An aspartate on a helix of the target, the HIT-like protein from Tuber, sat at the border of a largely hydrophobic surface running between that helix and a β-strand. The starting minibinder, 63 residues long, laid its first strand along the target's strand and its helix against the target's helix. All structures and effects on binding described here were computed, not measured.

Target: MLHPLEAFKDEEFLERVRTDAEELKGLVARELRRKICGGGAAASGEGVNWGAEVRVGVHAGPSMNHLHVHVISREGFSDRVKKRVHYNSFNTAFFVPLDELPLRTDDPRWEHHERARLLKMDYTCWRCGRGFKNSFAGIKQHVAEEFVEWKKALVEAGGGGDGRATSSFDASSSSG

Starting binder: QKTIFIHLKLDYVPTKDGKQKLEIYVVIPTKDKDDPVFIPLYSPGGKERIEELLRNMIDALYF

Backbone model:
Amino acid sequence: MLHPLEAFKDEEFLERVRTDAEELKGLVARELRRKICGGGAAASGEGVNWGAEVRVGVHAGPSMNHLHVHVISREGFSDRVKKRVHYNSFNTAFFVPLDELPLRTDDPRWEHHERARLLKMDYTCWRCGRGFKNSFAGIKQHVAEEFVEWKKALVEAGGGGDGRATSSFDASSSSG
Amino acid sequence: QKTIFIHLKLDYVPTKDGKQKLEIYVVIPTKDKDDPVFIPLYSPGGKERIEELLRNMIDALYF
């Protein structure tokens, strides 16, 4: 059983893993830019820090037989997420970014009680922080709406409208 | 399906000289939930293949 927080006390190991994870993060970021803004499309994506839309980190608790470093796009939700523990493992402080490692010795996440609390938290939106208590249907619908807004914001930031016919966007605000 | 969820898995594998070697796999989900594709990062041509499969996955995950 490997505990990611313990394994990454070894700074030489951490630096090796960080180098490899940053390379993969760059590949993911480039493909996100292409998909969201590109494809012969609407926006260049040049004004966006696409790396910031890719999360690289570990879970605060031990994994079974393998050390996992997750490299995931920012929306942090999929149809495969069906349980509070799974949602919260990626969408609370239970997900520890690589750049926070080695973890400070006084960090609450060293304590089993804090890690268990994080996994049991009420559903909270990763983007806006709104709470949904125990309603999986509520958080699922809300995150789907946030995904649309996240994409829209990235297109707007990355293209300045030049690739997507700015006049069409402006026309949605007719005098009506 | 519109949600993107991509994983990197690290395998800490012992070697014959008593040291440990880090193996990195990109885990790419498929239509069959039980059958993800694992690509070793350090294989010959592995990074190019990872980029191709990642592109294909992202293209397929969409609205």

Substitutions always refer to the binder. Each candidate was made from, and compared with, the best so far, called the working design.

## Candidate 1: I6M, K33D, E51R

These substitutions were predicted to be tolerated, with no clear gain, and were not kept. On the first strand, methionine extended position 6 from target V28 to E31, L32 and S73. In the binder's helix, R51 replaced a salt bridge to target R30 with a like-charge pairing, so gains and losses may have cancelled. Loop position 33 stayed clear of the target.

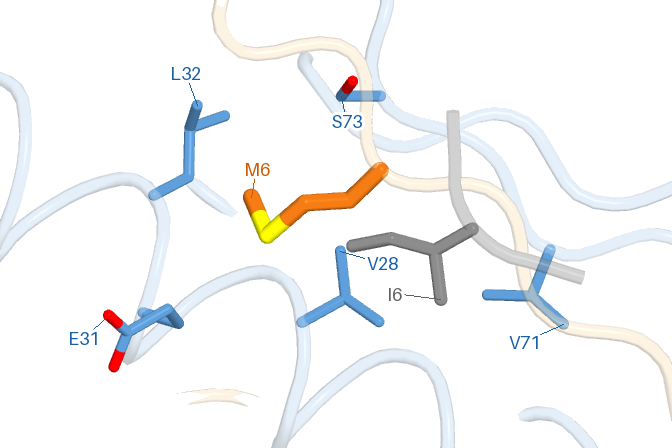
I6M beside target V28, E31, L32, V71 and S73, with the old side chain gray, the new one orange and target residues blue. Here and below, any dashes link polar atoms that lie close in one sampled model; the text follows the consensus of the predictions, so the two can differ.

## Candidate 2: I24P

I24P was expected to enhance affinity and entered the working design. Both residues rested against target D20 from the second strand. Binder L8 gained contact with D20, while binder H7 gave up a hydrogen bond to target H70 and touched H68. Proline's restricted backbone may have adjusted the strands, but its own contact did not explain the gain.

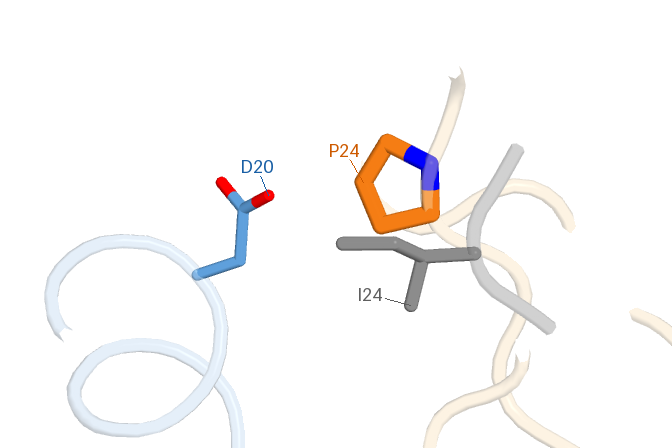
I24P with target D20.

## Candidate 3: T3P, I6A

Predicted affinity rose, and both substitutions were carried forward. In the N-terminal loop, T3 had hydrogen-bonded to target E75 and the F77 backbone; proline instead lay against I72, F77 and S78. A6 kept the contact with target L24 and the backbone pairing with V71. A stiffer loop and a smaller side chain may have seated the strand better, though neither was tested alone.

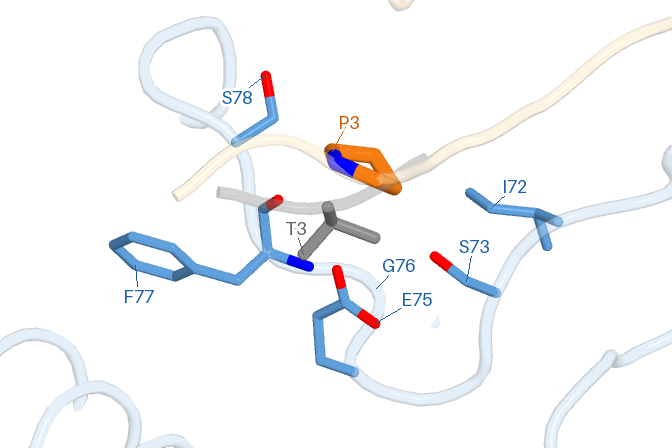
T3P among target I72, S73 and E75 to S78.

## Candidate 4: K2R, L8I

This candidate ranked worse. Loop residue R2 formed a salt bridge with target D79, replacing a backbone hydrogen bond to K35. On the first strand, L8 had touched target D20, A21 and V69 and paired with the V69 backbone; I8 met only L24, and the binder shifted. Branching close to the backbone may have fitted this spot poorly.

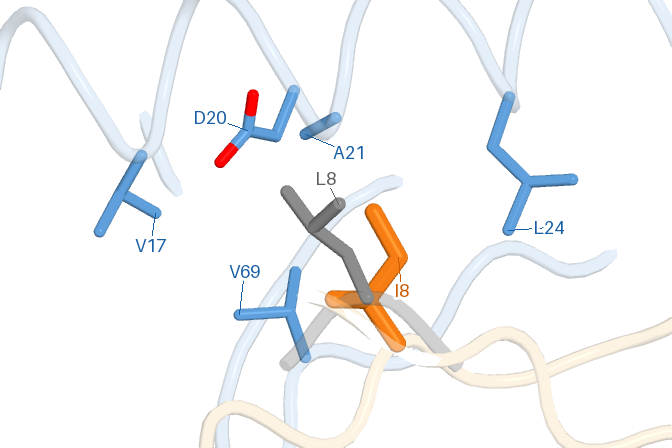
L8I with target V17, D20, A21, L24 and V69.

## Candidate 5: P3L, E23T, R55K

Predicted affinity fell. L3 touched more of the target's E75 to S78 loop and bonded to the F77 backbone, but binder I4 lost target E31 and K35. In the helix, K55 only grazed target E31, where arginine had made a salt bridge. On the second strand, T23 lost a faint contact with target R16. The added loop contacts apparently did not offset these losses.

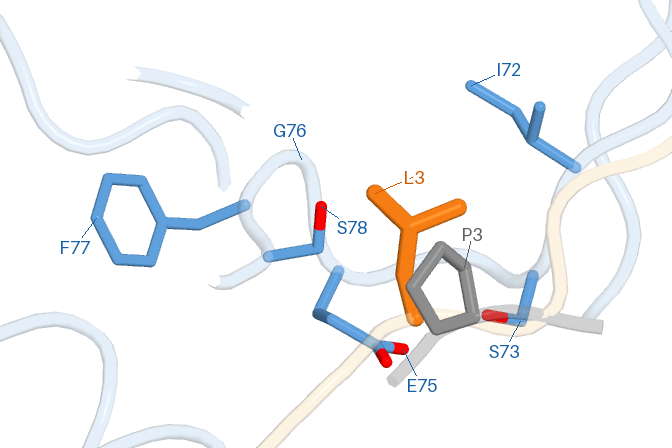
P3L among target I72, S73 and E75 to S78.

## Candidate 6: I4F, L10F, F63L

The trio was predicted to destabilize the complex. I4 had nestled among target V28, E31, L32 and K35 while pairing with the S73 backbone. F4 touched only R80 in a shifted pose, suggesting that the ring was too bulky. At the strand's other end, F10 exchanged target F13 and R16 for L67 and V69. Terminal L63 brushed target K35, where F63 had lacked a stable partner.

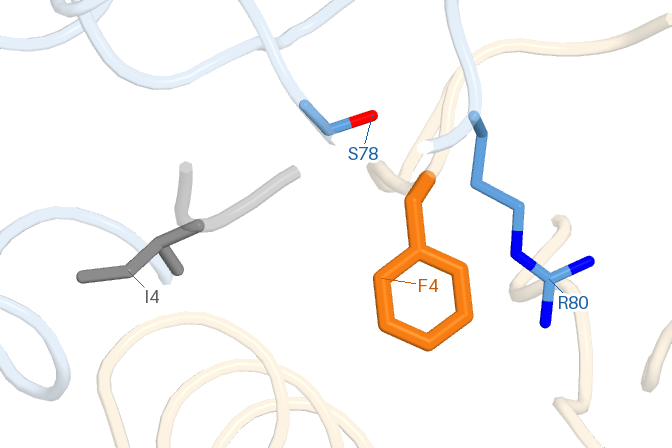
I4F with target S78 and R80, the old binder overlaid on the new pose.

## Candidate 7: E23L, L41I

The pair was expected to reduce affinity. L23 lost the marginal contact with target R16. Loop residue I41 added target E23 to its D20 contact, but neighbouring binder Y42 stopped resting against D20. These small differences gave no clear explanation.

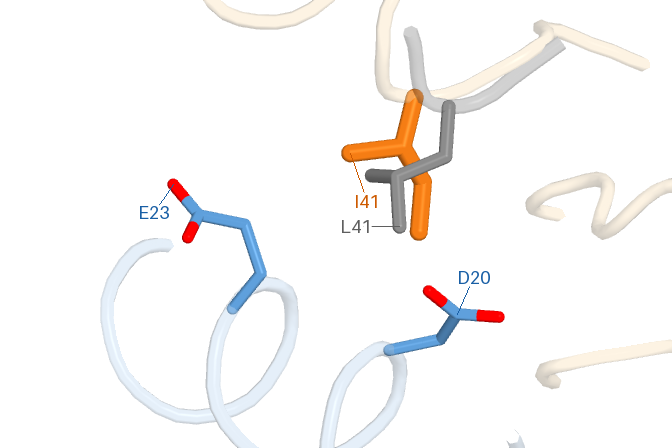
L41I with target D20 and E23.

## Candidate 8: F5Y, H7L, L10Y

These first-strand substitutions were predicted to be advantageous, and all joined the working design. Y5 kept target I72, added F90 and hydrogen-bonded to H70. L7 gave up histidine's hydrogen bond to H70 but lay against both H68 and H70. Y10 retained target V17, lost F13 and R16, and hydrogen-bonded to D20. Tyrosine plausibly suited these mixed surfaces by combining a ring with a hydroxyl, although individual contributions were not separated.

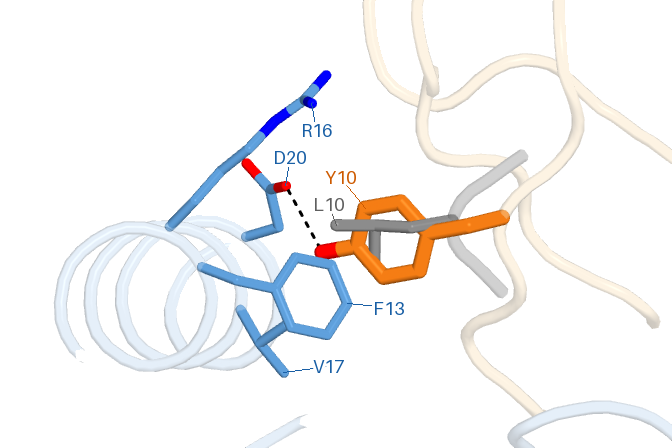
L10Y with target F13, R16, V17 and D20.

## Candidate 9: L8R

Predicted affinity fell sharply. Arginine kept the backbone pairing with target V69 but traded leucine's side-chain contacts with D20, A21 and V69 for L24. The binder moved, and its I4 lost target V28. A long, charged side chain was probably unsuited to this mostly nonpolar spot, and it made no salt bridge with nearby D20.

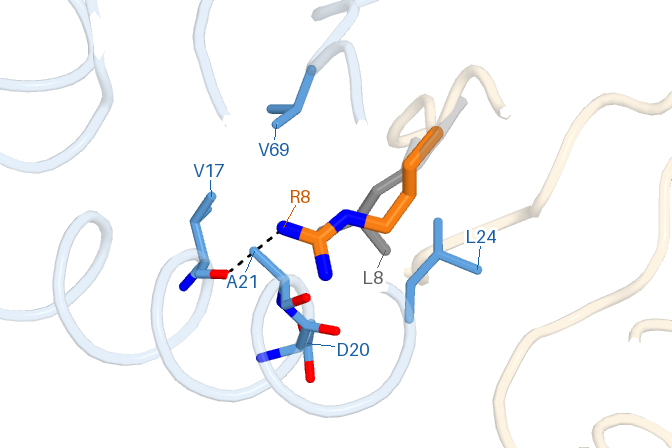
L8R with target V17, D20, A21, L24 and V69.

## Candidate 10: Y42K

Y42K left predicted affinity essentially unchanged and was not adopted. The loop tyrosine had touched target D20 and E23 and hydrogen-bonded to D20; lysine formed salt bridges with both. Either kind of polar partner seemed to serve this acidic patch.

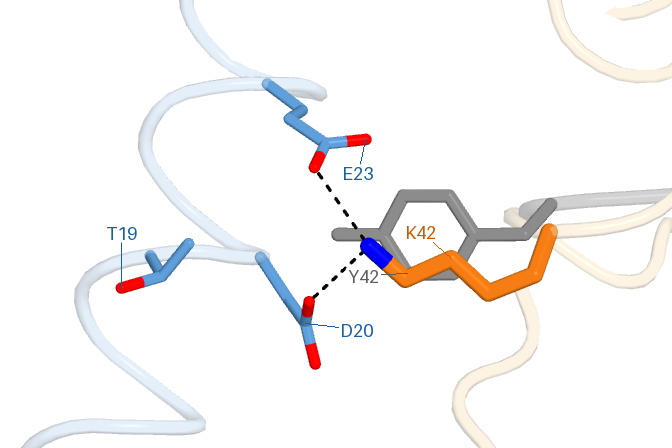
Y42K with target T19, D20 and E23.

## Candidate 11: P3A, E51D, L54I

The combination ranked worse. Like leucine before it, A3 gained a backbone hydrogen bond to target F77 without an overall benefit. In the helix, D51 formed salt bridges with target R30 and R34 but left L27 and approached the like-charged E31. I54 lost target L27 and V28, so weaker hydrophobic contact between the helices may have contributed.

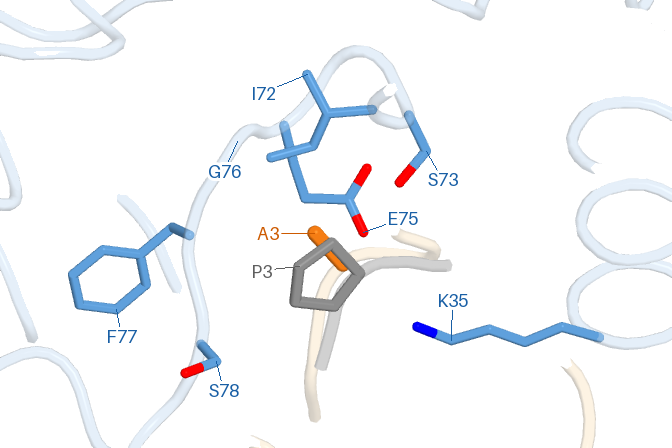
P3A with target K35, I72, S73 and E75 to S78.

## Candidate 12: Q1W, Y5M, P24Y

These substitutions were predicted to be severely damaging. W1 spread from target F147 to K35, I36, E75 and K151, and Y24 added R16 to its D20 contact. M5, however, kept only target I72, losing F90 and the hydrogen bond to H70. Removing Y5 or P24 probably cost more than the new rings supplied.

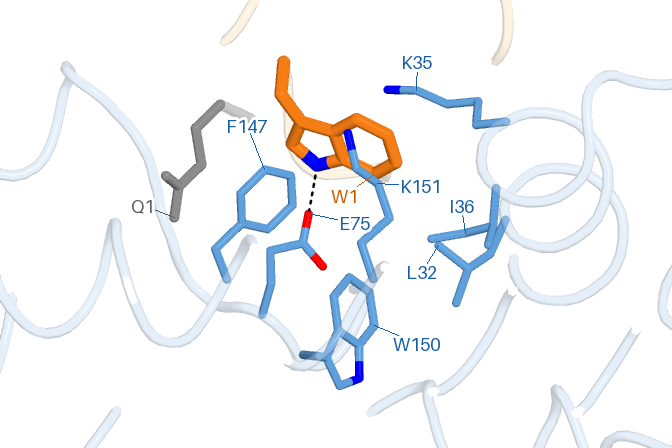
Q1W with target L32, K35, I36, E75, F147, W150 and K151.

## Candidate 13: A6L, F63L

The pair was expected to reduce affinity greatly. By this stage F63 lay against target R80, V81, H86 and F90, and leucine held none of them. L6 met target V28 instead of L24, while binder L54 lost V28. Both the missing terminal ring and crowding at position 6 were plausible causes.

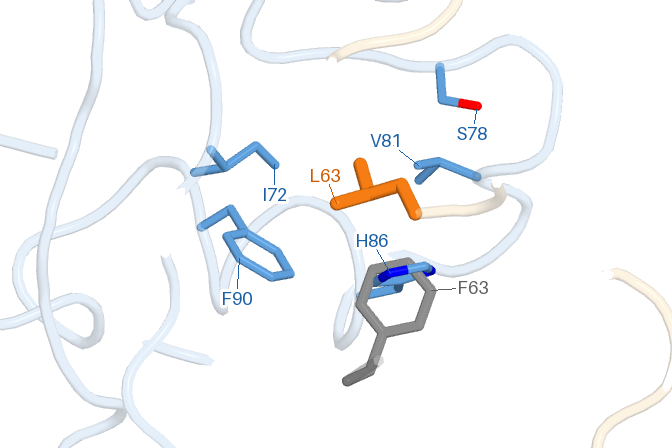
F63L with target I72, S78, V81, H86 and F90, the old binder overlaid on the new pose.

## Candidate 14: K2E, K9R, L22I

This set was predicted to be tolerated, and the working design stood. E2 gained a hydrogen bond to target S78 but sat near the negative D79. R9 moved the first-strand hydrogen bond from target H68 to H66. On the second strand, I22 added target F13 and kept its backbone bond to R16. These exchanges appeared to balance.

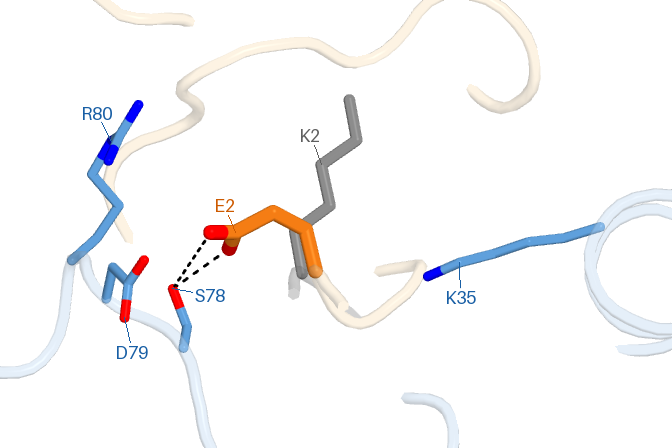
K2E with target K35, S78, D79 and R80.

## Candidate 15: L8F, L41I, I50V

Predicted affinity declined. F8 kept leucine's contacts and added target L24 and V71, while binder K9 lost its hydrogen bond to target H68. I41 moved from target D20 to L24, and helix residue V50 still touched L27. The larger ring may have disturbed the strand, but the contacts did not identify a cause.

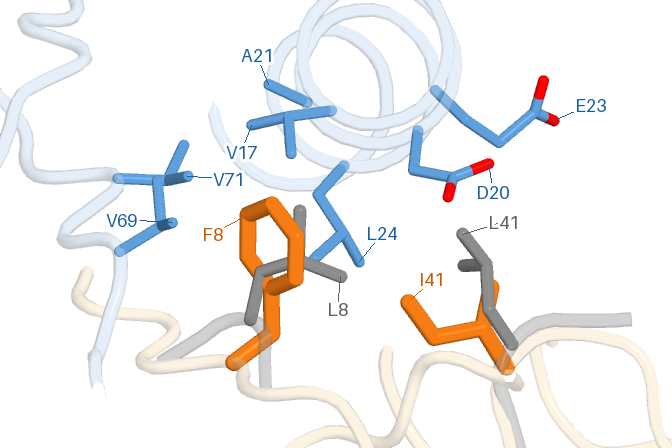
L8F and L41I with target V17, D20, A21, E23, L24, V69 and V71.

## Candidate 16: E23D, E51W, L54F

This candidate was predicted to destabilize the complex. Binder E23 had by now formed a salt bridge with target R16, which the shorter aspartate barely reached. W51 covered more of the target helix but forfeited the R30 salt bridge. F54 touched the same target L27, V28 and E31 as leucine. Added bulk apparently could not replace the charge pairs.

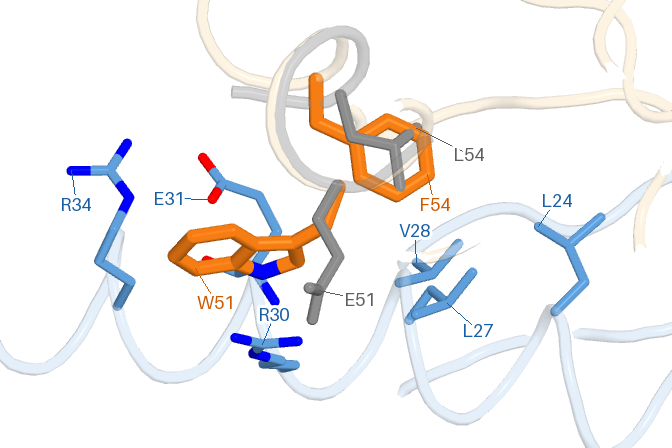
L54F and E51W with target L24, L27, V28, R30, E31 and R34.

## Candidate 17: A6L, K9L, E23S

The candidate ranked worse. L6 touched target L24 and V28, and binder I4 lost contact with target S73, as in the earlier A6L candidate. L9 lay against target H66 and H68 without lysine's hydrogen bond, and S23 lost the salt bridge to target R16. Either polar loss could have contributed alongside crowding.

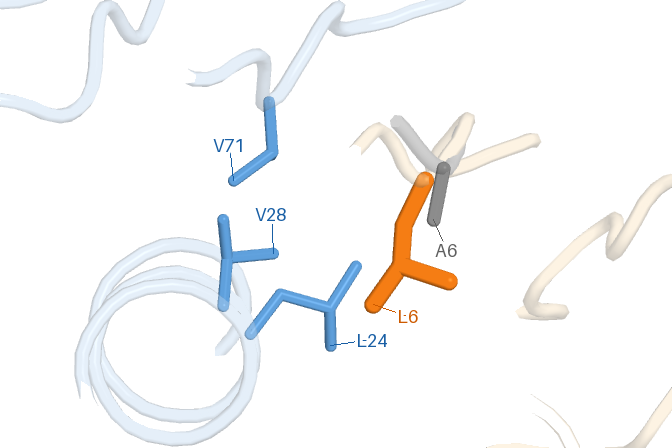
A6L with target L24, V28 and V71.

## The final design

Candidate 8 was the best overall, carrying T3P, F5Y, I6A, H7L, L10Y and I24P. It ranked far better than the start, with a confidently predicted interface.

Final binder: QKPIYALLKYDYVPTKDGKQKLEPYVVIPTKDKDDPVFIPLYSPGGKERIEELLRNMIDALYF

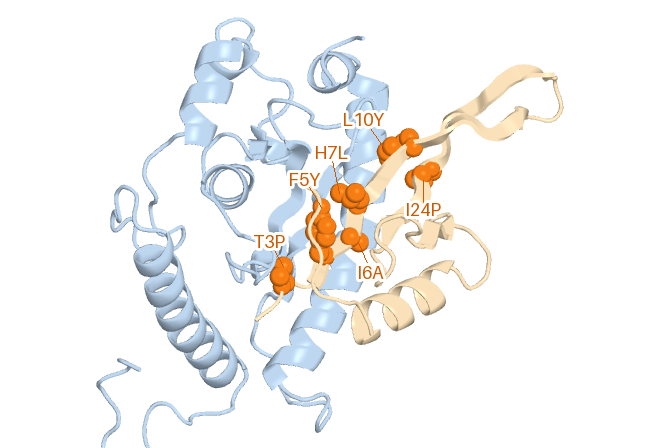
The final complex, with the target pale blue, the binder pale orange and side chains differing from the start as orange spheres.

## What the target wants

The predictions favored a binder strand paired through positions 4, 6 and 8 with the backbone of target S73, V71 and V69. Facing the target helix, they favored isoleucine at 4, a small residue at 6 and leucine at 8. They also favored Y5 and Y10 hydrogen-bonding to target H70 and D20, L7 against the histidines, and prolines at 3 and 24. Only I24P was shown to help on its own.

Around that strand, the preferred model placed binder L54 against target L27 and V28, and F63 against the H86 and F90 patch. Binder glutamates at 23 and 51 paired with target R16 and R30, and either tyrosine or lysine at 42 met the acidic patch.

The clearest thing to avoid was arginine at position 8. Candidates with isoleucine or phenylalanine there, phenylalanine at 4, leucine at 6 or 63, or a replacement for E23 also ranked worse, though always alongside other substitutions. Extra contacts often failed to raise predicted affinity when established ones were lost.